# Mutating a minibinder against a DUF3617 protein

The target is a DUF3617 domain-containing protein from Mesorhizobium, possibly a single domain of it.

Target sequence: MRYFLLVLSALILASPVQARTISYGARAGMELTIVKKTGIGTSHASILTKHTRQNAIGFCRDYVGKVTEDCIAKEMNTPLHLEITADCKTGKFTTFYGANMLFQGRSPAGSATDYLITDTDENVVLDGSGASGYDYTLEQFKTLCPNRVK

Its binding site combines loops with parts of helices and strands, and a 92-residue minibinder meets it mainly through the binder's fourth helix.

Starting binder sequence: VKKDIKEIKKLVKKIKEALKTNLEKGKKLLEKLVKLVNEVFKKYGLEPKYGEKIVEIPEKAENVEEMIAMLSDINEEIMDDYKKKNVALEEQ

Folding the sequences together gives this model.
Amino acid sequence: MRYFLLVLSALILASPVQARTISYGARAGMELTIVKKTGIGTSHASILTKHTRQNAIGFCRDYVGKVTEDCIAKEMNTPLHLEITADCKTGKFTTFYGANMLFQGRSPAGSATDYLITDTDENVVLDGSGASGYDYTLEQFKTLCPNRVK
Amino acid sequence: VKKDIKEIKKLVKKIKEALKTNLEKGKKLLEKLVKLVNEVFKKYGLEPKYGEKIVEIPEKAENVEEMIAMLSDINEEIMDDYKKKNVALEEQ
Repeated sequence: MRYFLLVLSALILASPVQARTISYGARAGMELTIVKKTGIGTSHASILTKHTRQNAIGFCRDYVGKVTEDCIAKEMNTPLHLEITADCKTGKFTTFYGANMLFQGRSPAGSATDYLITDTDENVVLDGSGASGYDYTLEQFKTLCPNRVK
Repeated sequence: VKKDIKEIKKLVKKIKEALKTNLEKGKKLLEKLVKLVNEVFKKYGLEPKYGEKIVEIPEKAENVEEMIAMLSDINEEIMDDYKKKNVALEEQ
């Protein structure tokens, strides 16, 4: 019985605490699980994700407020680009919604946002509102290119 | 899809400005937003679920700042729904 407690301690040390996640959208629980990072901080950065059942449970619990199999299945079937990429040198990157973005560095003093990000498909600067997607878009870029944000 | 998103964003911005300067004009523009969102959702086969929430803004909000916050939150939901639909359309 005393050896059982020592075995449990070893299992805790060997077990992953939690899978790393990244936001794909503006609402609570709109998250994906990171599967693989490649070339982070380089001109060929990429992040591959999976939309897991655990991610969908989080969305149904925290945003919808009701955890049902119908909610989970619907969330897991959300159409998304599960891989995002960046050229950290130029600031060009893609999002989980499939948008093409340009990170342009720090905003001028007095700006509504700390960083300039342009949606190059629309030719529109993200204005910091939730509807622009600034927060999750910046999170995605920072994860691809950590040396460009701080 | 992009054109319809632009029209909704533009109208929301106009409403926020109007609510600050001419409350009655802002309330009238909210009515236009209900029609626009319902038409766009119908066009793309999305469930029309925001019209009632938009109509309720003047009734539930205690002040202009709360109206703007409620509108901003609804617009954020609309944009997420559109972005998901846009990804789905790319896959077809």

The site offers charged groups at R27 and E122, tyrosines at Y63, Y97 and Y136, and nonpolar surface at M30, P79, L80 and A131. All structures and binding effects here are computed rather than measured. Each design is made from the baseline, the best sequence so far, and compared with it.

## 1. E77D and K84H

What is the expected effect of E77D with K84H on binding?

Binding is expected to diminish sharply. In the baseline, binder E77 lies against target R27 and hydrogen-bonds to target Y63, while binder K84 rests on target T78. The variant cannot be placed reliably, so neither mutation can be singled out.

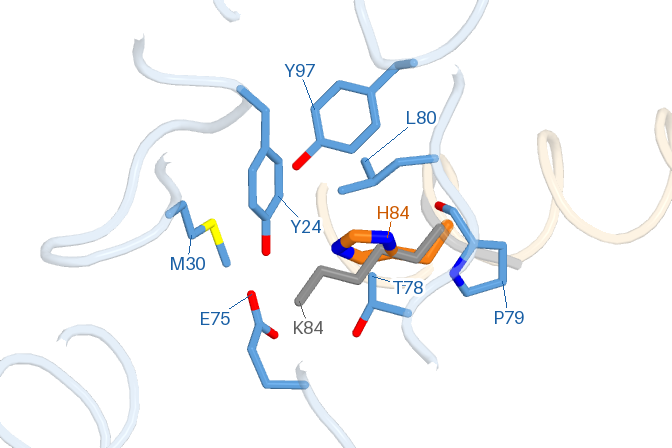
K84H near target T78, P79 and Y97, with the old side chain gray, the new one orange and target residues blue. The close-ups each come from a single predicted structure, whose polar contacts are dashed; the text counts only contacts that most of the models share.

## 2. M79Y and K83L

Does the M79Y, K83L variant lose affinity for the target?

Yes, a large loss is predicted. Binder M79 normally touches target A131, and binder K83 leans on target Y97 while hydrogen-bonding to Y136. Leucine cannot make that bond, and tyrosine may fit less well than flexible methionine, but no dependable structure emerges to check either idea.

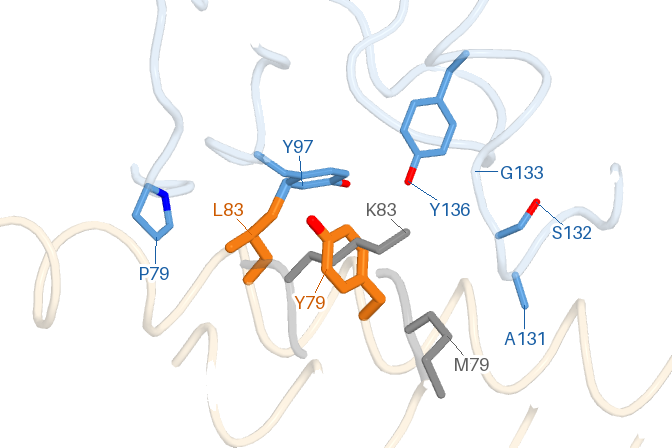
K83L and M79Y beside target Y97, A131 and Y136.

## 3. K2N and K84W

What is the net effect of adding K2N and K84W to the baseline?

A large net loss in predicted binding. The mutations remove a positive charge beside target E122, in the binder's first helix, and put a bulky ring where lysine met target T78. Either could hurt, and the variant's placement is too uncertain to tell.

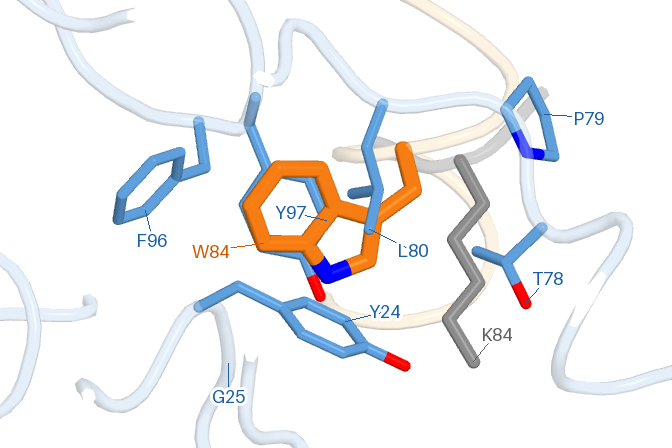
K84W, overlaid on the earlier design's pose, near target T78, P79 and Y97.

## 4. K83R

Does K83R compromise binding relative to the baseline?

No, it is a predicted improvement. Arginine keeps the contact with target Y97 and the hydrogen bond to Y136, and adds a bond to the target's A131 backbone. Its longer reach and extra hydrogen-bond donors probably help it span these partners. Binder K9 also gains a salt bridge to target E122. K83R joins the baseline.

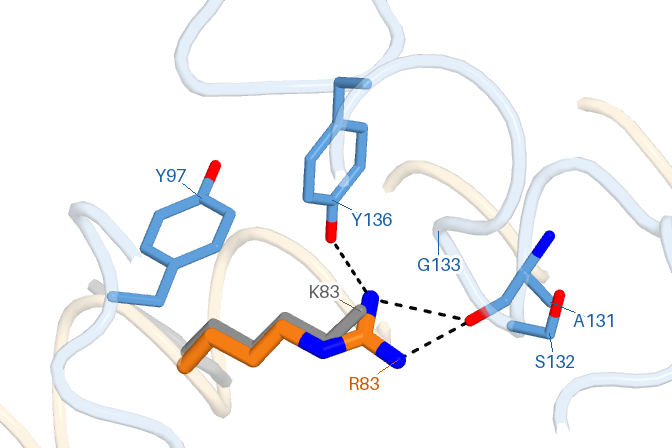
K83R among target Y97, A131 and Y136.

## 5. V87E

In brief, how should V87E affect binding?

It is expected to weaken binding greatly. Binder V87 nestles among target P79, L80, H81 and Y97. The variant has no trustworthy bound arrangement, plausibly because burying a carboxylate on this largely nonpolar patch is costly.

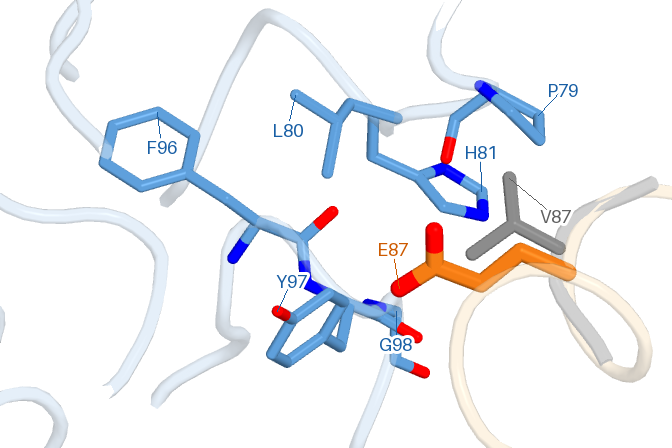
V87E, overlaid on the earlier design's pose, near target P79, L80, H81 and Y97.

## 6. D80V and K84F

Is affinity lost with D80V and K84F?

Yes, predicted affinity falls steeply. Binder D80 touches target M30 and hydrogen-bonds to Y97, which a valine side chain cannot do. Phenylalanine meanwhile replaces the flexible, charged binder K84 with a rigid ring. With no reliable complex, the pair alone cannot show which matters.

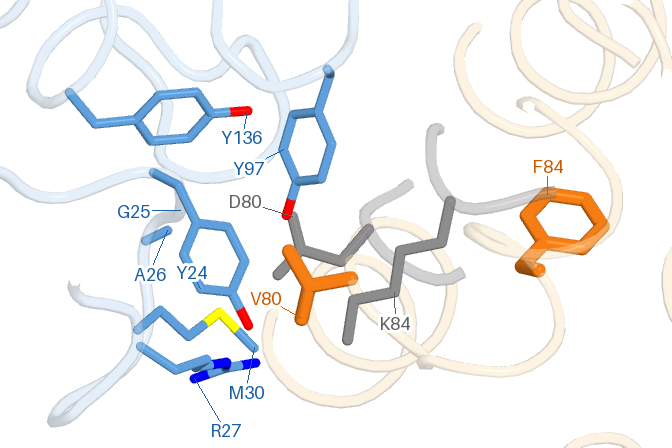
D80V and K84F near target A26, R27, M30 and Y97.

## 7. E77D and E91Q

What is the net effect when the baseline takes on E77D and E91Q?

A net gain in predicted binding. Binder D77 gives up glutamate's packing but keeps the salt bridge to target R27 and the hydrogen bond to Y63. Binder Q91 hydrogen-bonds to the backbone of target L80, which glutamate only grazed. Both mutations are carried forward, though neither earns separate credit. Since aspartate is acceptable here, K84H becomes the likelier problem in design 1.

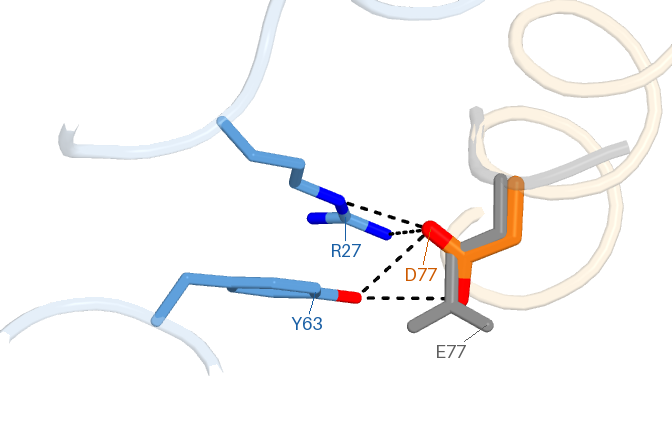
E77D beside target R27 and Y63.

## 8. K2N and R83W

Do K2N and R83W compromise binding?

Yes, severely, according to the prediction. Binder W83 lies against target Y97 and A99 but loses arginine's hydrogen bonds to target A131 and Y136. Binder N2 gains a hydrogen bond to target E122, while binder K9 loses its salt bridge there. The missing bonds at position 83 are a plausible cause, though not isolated here.

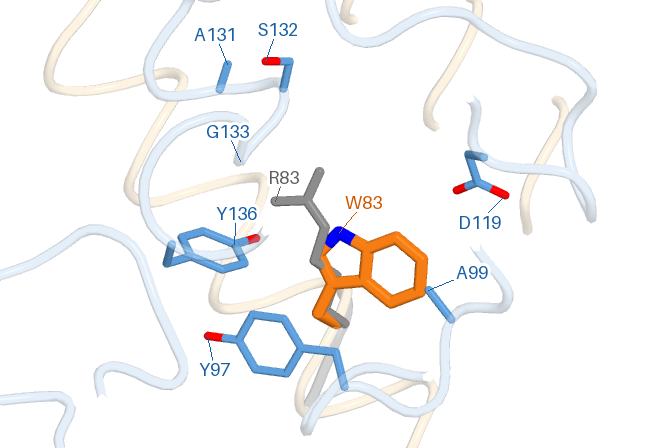
R83W near target Y97, A99, A131 and Y136.

## 9. R83F

What is R83F expected to do to binding?

It is expected to diminish binding greatly. Phenylalanine still meets target Y97 but cannot hydrogen-bond to A131 or Y136, and the bridge from binder K9 to target E122 again disappears. This single mutation suggests that covering the tyrosine is not enough without polar bonds.

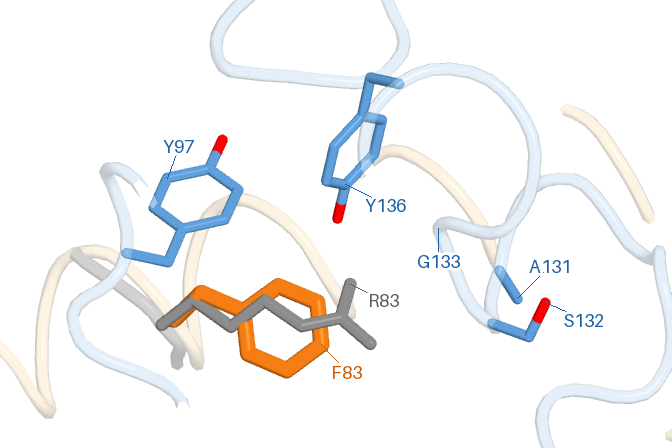
R83F among target Y97, A131 and Y136.

## 10. R83K

Does the R83K variant lose affinity?

Yes, predicted affinity drops, though less than with phenylalanine. Here lysine reaches the same target partners as arginine, namely Y97, Y136 and the A131 backbone, so the contacts do not explain the loss. Arginine's flat guanidinium group may simply engage them with better geometry.

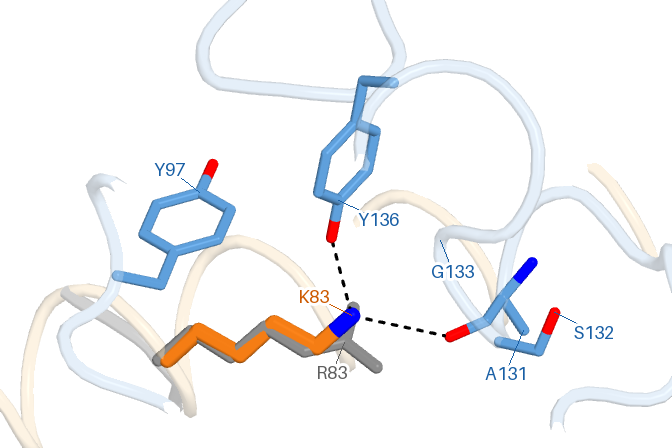
R83K beside target Y97, A131 and Y136.

## 11. N75I

On balance, what does N75I do to binding?

Essentially no net effect is predicted. Asparagine and isoleucine both merely brush target A131, suggesting that this binder position is peripheral. Binder E76 loses its contact with that alanine at no evident cost. The baseline keeps N75.

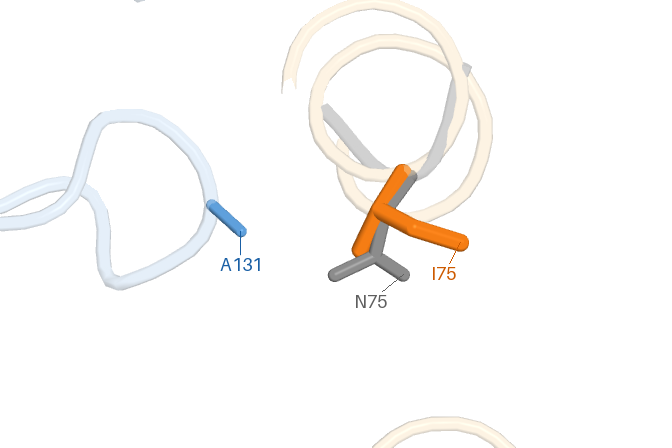
N75I next to target A131.

## 12. D80V

Does D80V alone compromise binding?

No, its predicted binding roughly matches the baseline, which stays unchanged. Valine rests on target M30 as aspartate does, and binder K84 gains a salt bridge to target E75. The charge at binder position 80 thus seems dispensable. That points toward K84F as the trouble in design 6, although the baseline differed then.

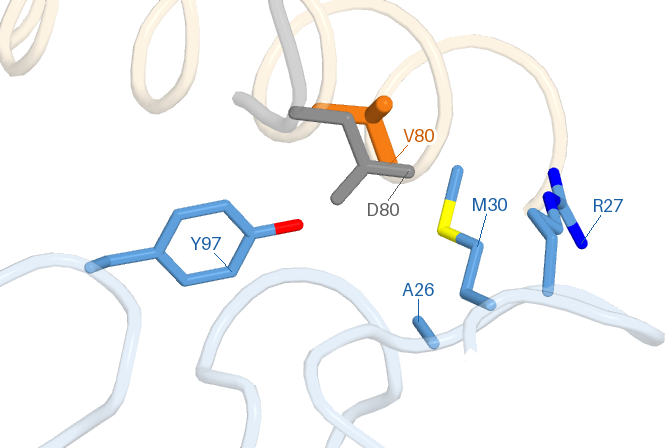
D80V near target A26, R27, M30 and Y97.

## 13. D80F

What effect should D80F have on binding?

It is expected to reduce binding. Phenylalanine touches target R27 as well as M30, but binder E76 loses contact with target A26. Given that valine is tolerated, the ring may be too large to fit without disturbing its neighbours.

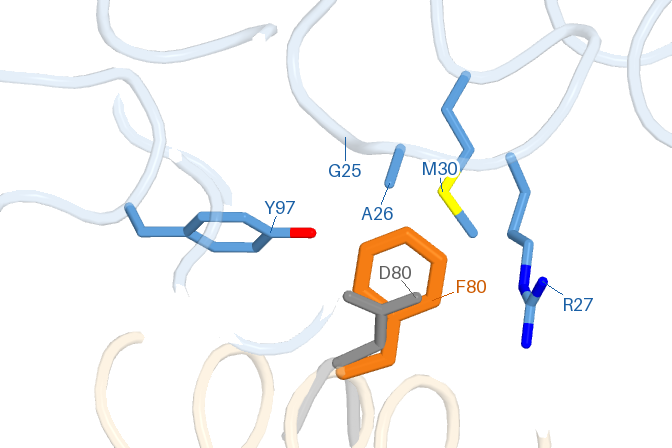
D80F near target A26, R27, M30 and Y97.

## 14. Y82L

Does the Y82L variant lose affinity for the target?

No, it gains predicted affinity. Neither side chain touches the target consistently, so direct contacts offer no explanation. Elsewhere, binder K2 settles against target D121, and binder K6 meets target V124 and hydrogen-bonds to the E122 backbone. Leucine may alter the binder's internal packing so that its first helix sits better. Y82L enters the baseline.

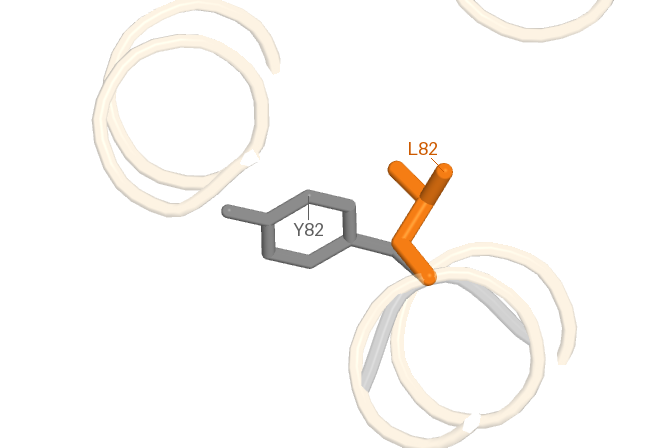
Y82L, with no target residue close enough to be drawn.

## 15. M79Y and E90T

What is the net effect of M79Y together with E90T?

A large net loss in computed binding. Tyrosine keeps methionine's contact with target A131, but the shorter threonine hardly reaches target H81 and loses glutamate's hydrogen bond to it. That bond may matter, yet M79Y also appears in design 2, so both mutations remain suspects.

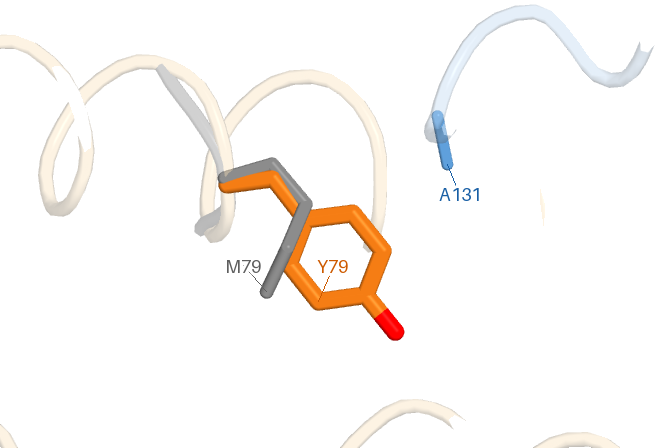
M79Y next to target A131.

## 16. D80W and Q91Y

Do D80W and Q91Y compromise binding relative to the baseline?

Yes, modelled binding is far weaker. Binder W80 touches target M30 and F59 but lacks the hydrogen bond that aspartate makes to target Y97 in this baseline. Binder Y91 keeps the bond to the target's L80 backbone and adds one to H81. Excess bulk at binder position 80 would agree with design 13, but Q91Y could also contribute.

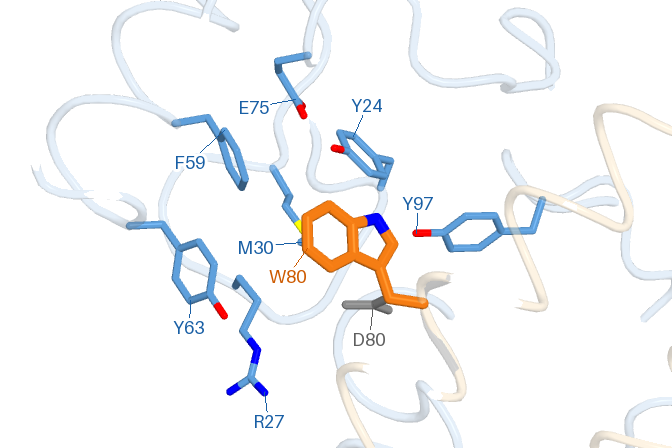
D80W among target M30, F59 and Y97.

## 17. E76M

What is the expected effect of E76M on binding?

Little or none is expected. Methionine stays against target R27 and G130 while giving up the salt bridge to R27 and the contact with A26. Nonpolar packing may compensate, or the bridge may add little because binder D77 also pairs with that arginine. The baseline keeps E76.

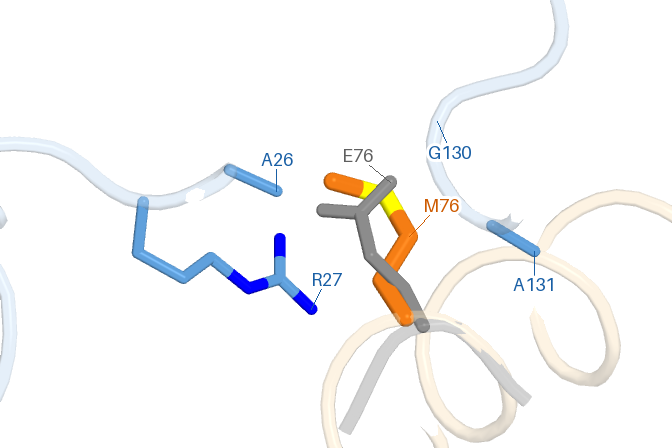
E76M near target A26, R27 and G130.

## What this target wants from a binder

The best overall is design 14, which carries E77D, Y82L, K83R and E91Q. It is predicted to bind far better than the start, with a confidently modelled interface.

Final sequence: VKKDIKEIKKLVKKIKEALKTNLEKGKKLLEKLVKLVNEVFKKYGLEPKYGEKIVEIPEKAENVEEMIAMLSDINEDIMDDLRKKNVALEQQ

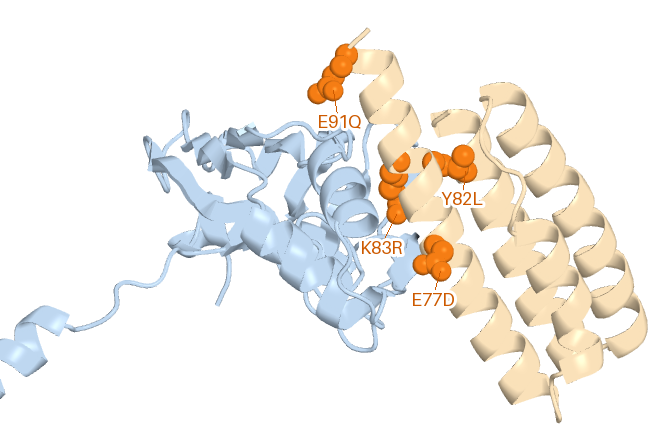
The final complex, with the target pale blue, the binder pale orange and side chains that differ from the start as orange spheres.

The predictions favor an interface carried by the binder's fourth helix. The clearest preference is arginine at position 83, lying on target Y97 and hydrogen-bonding to Y136 and the A131 backbone. Nonpolar binder V87 covers the patch around target P79. Acidic binder residues D73, E76 and D77 surround target R27, though methionine can stand in at 76. Binder E90 and Q91 supply hydrogen bonds to target H81 and the L80 backbone. Leucine at binder position 82 appears to help indirectly, with binder lysines 2, 6 and 9 meeting the target's acidic D121 and E122.

On the binder, the predictions disfavor aromatic rings at 83, glutamate at 87 and large rings at 80, where compact aspartate or valine serves. Every design that replaces M79, K84, K2 or E90 also fares much worse, but always alongside a second mutation, so keeping those side chains is a precaution rather than a demonstrated requirement.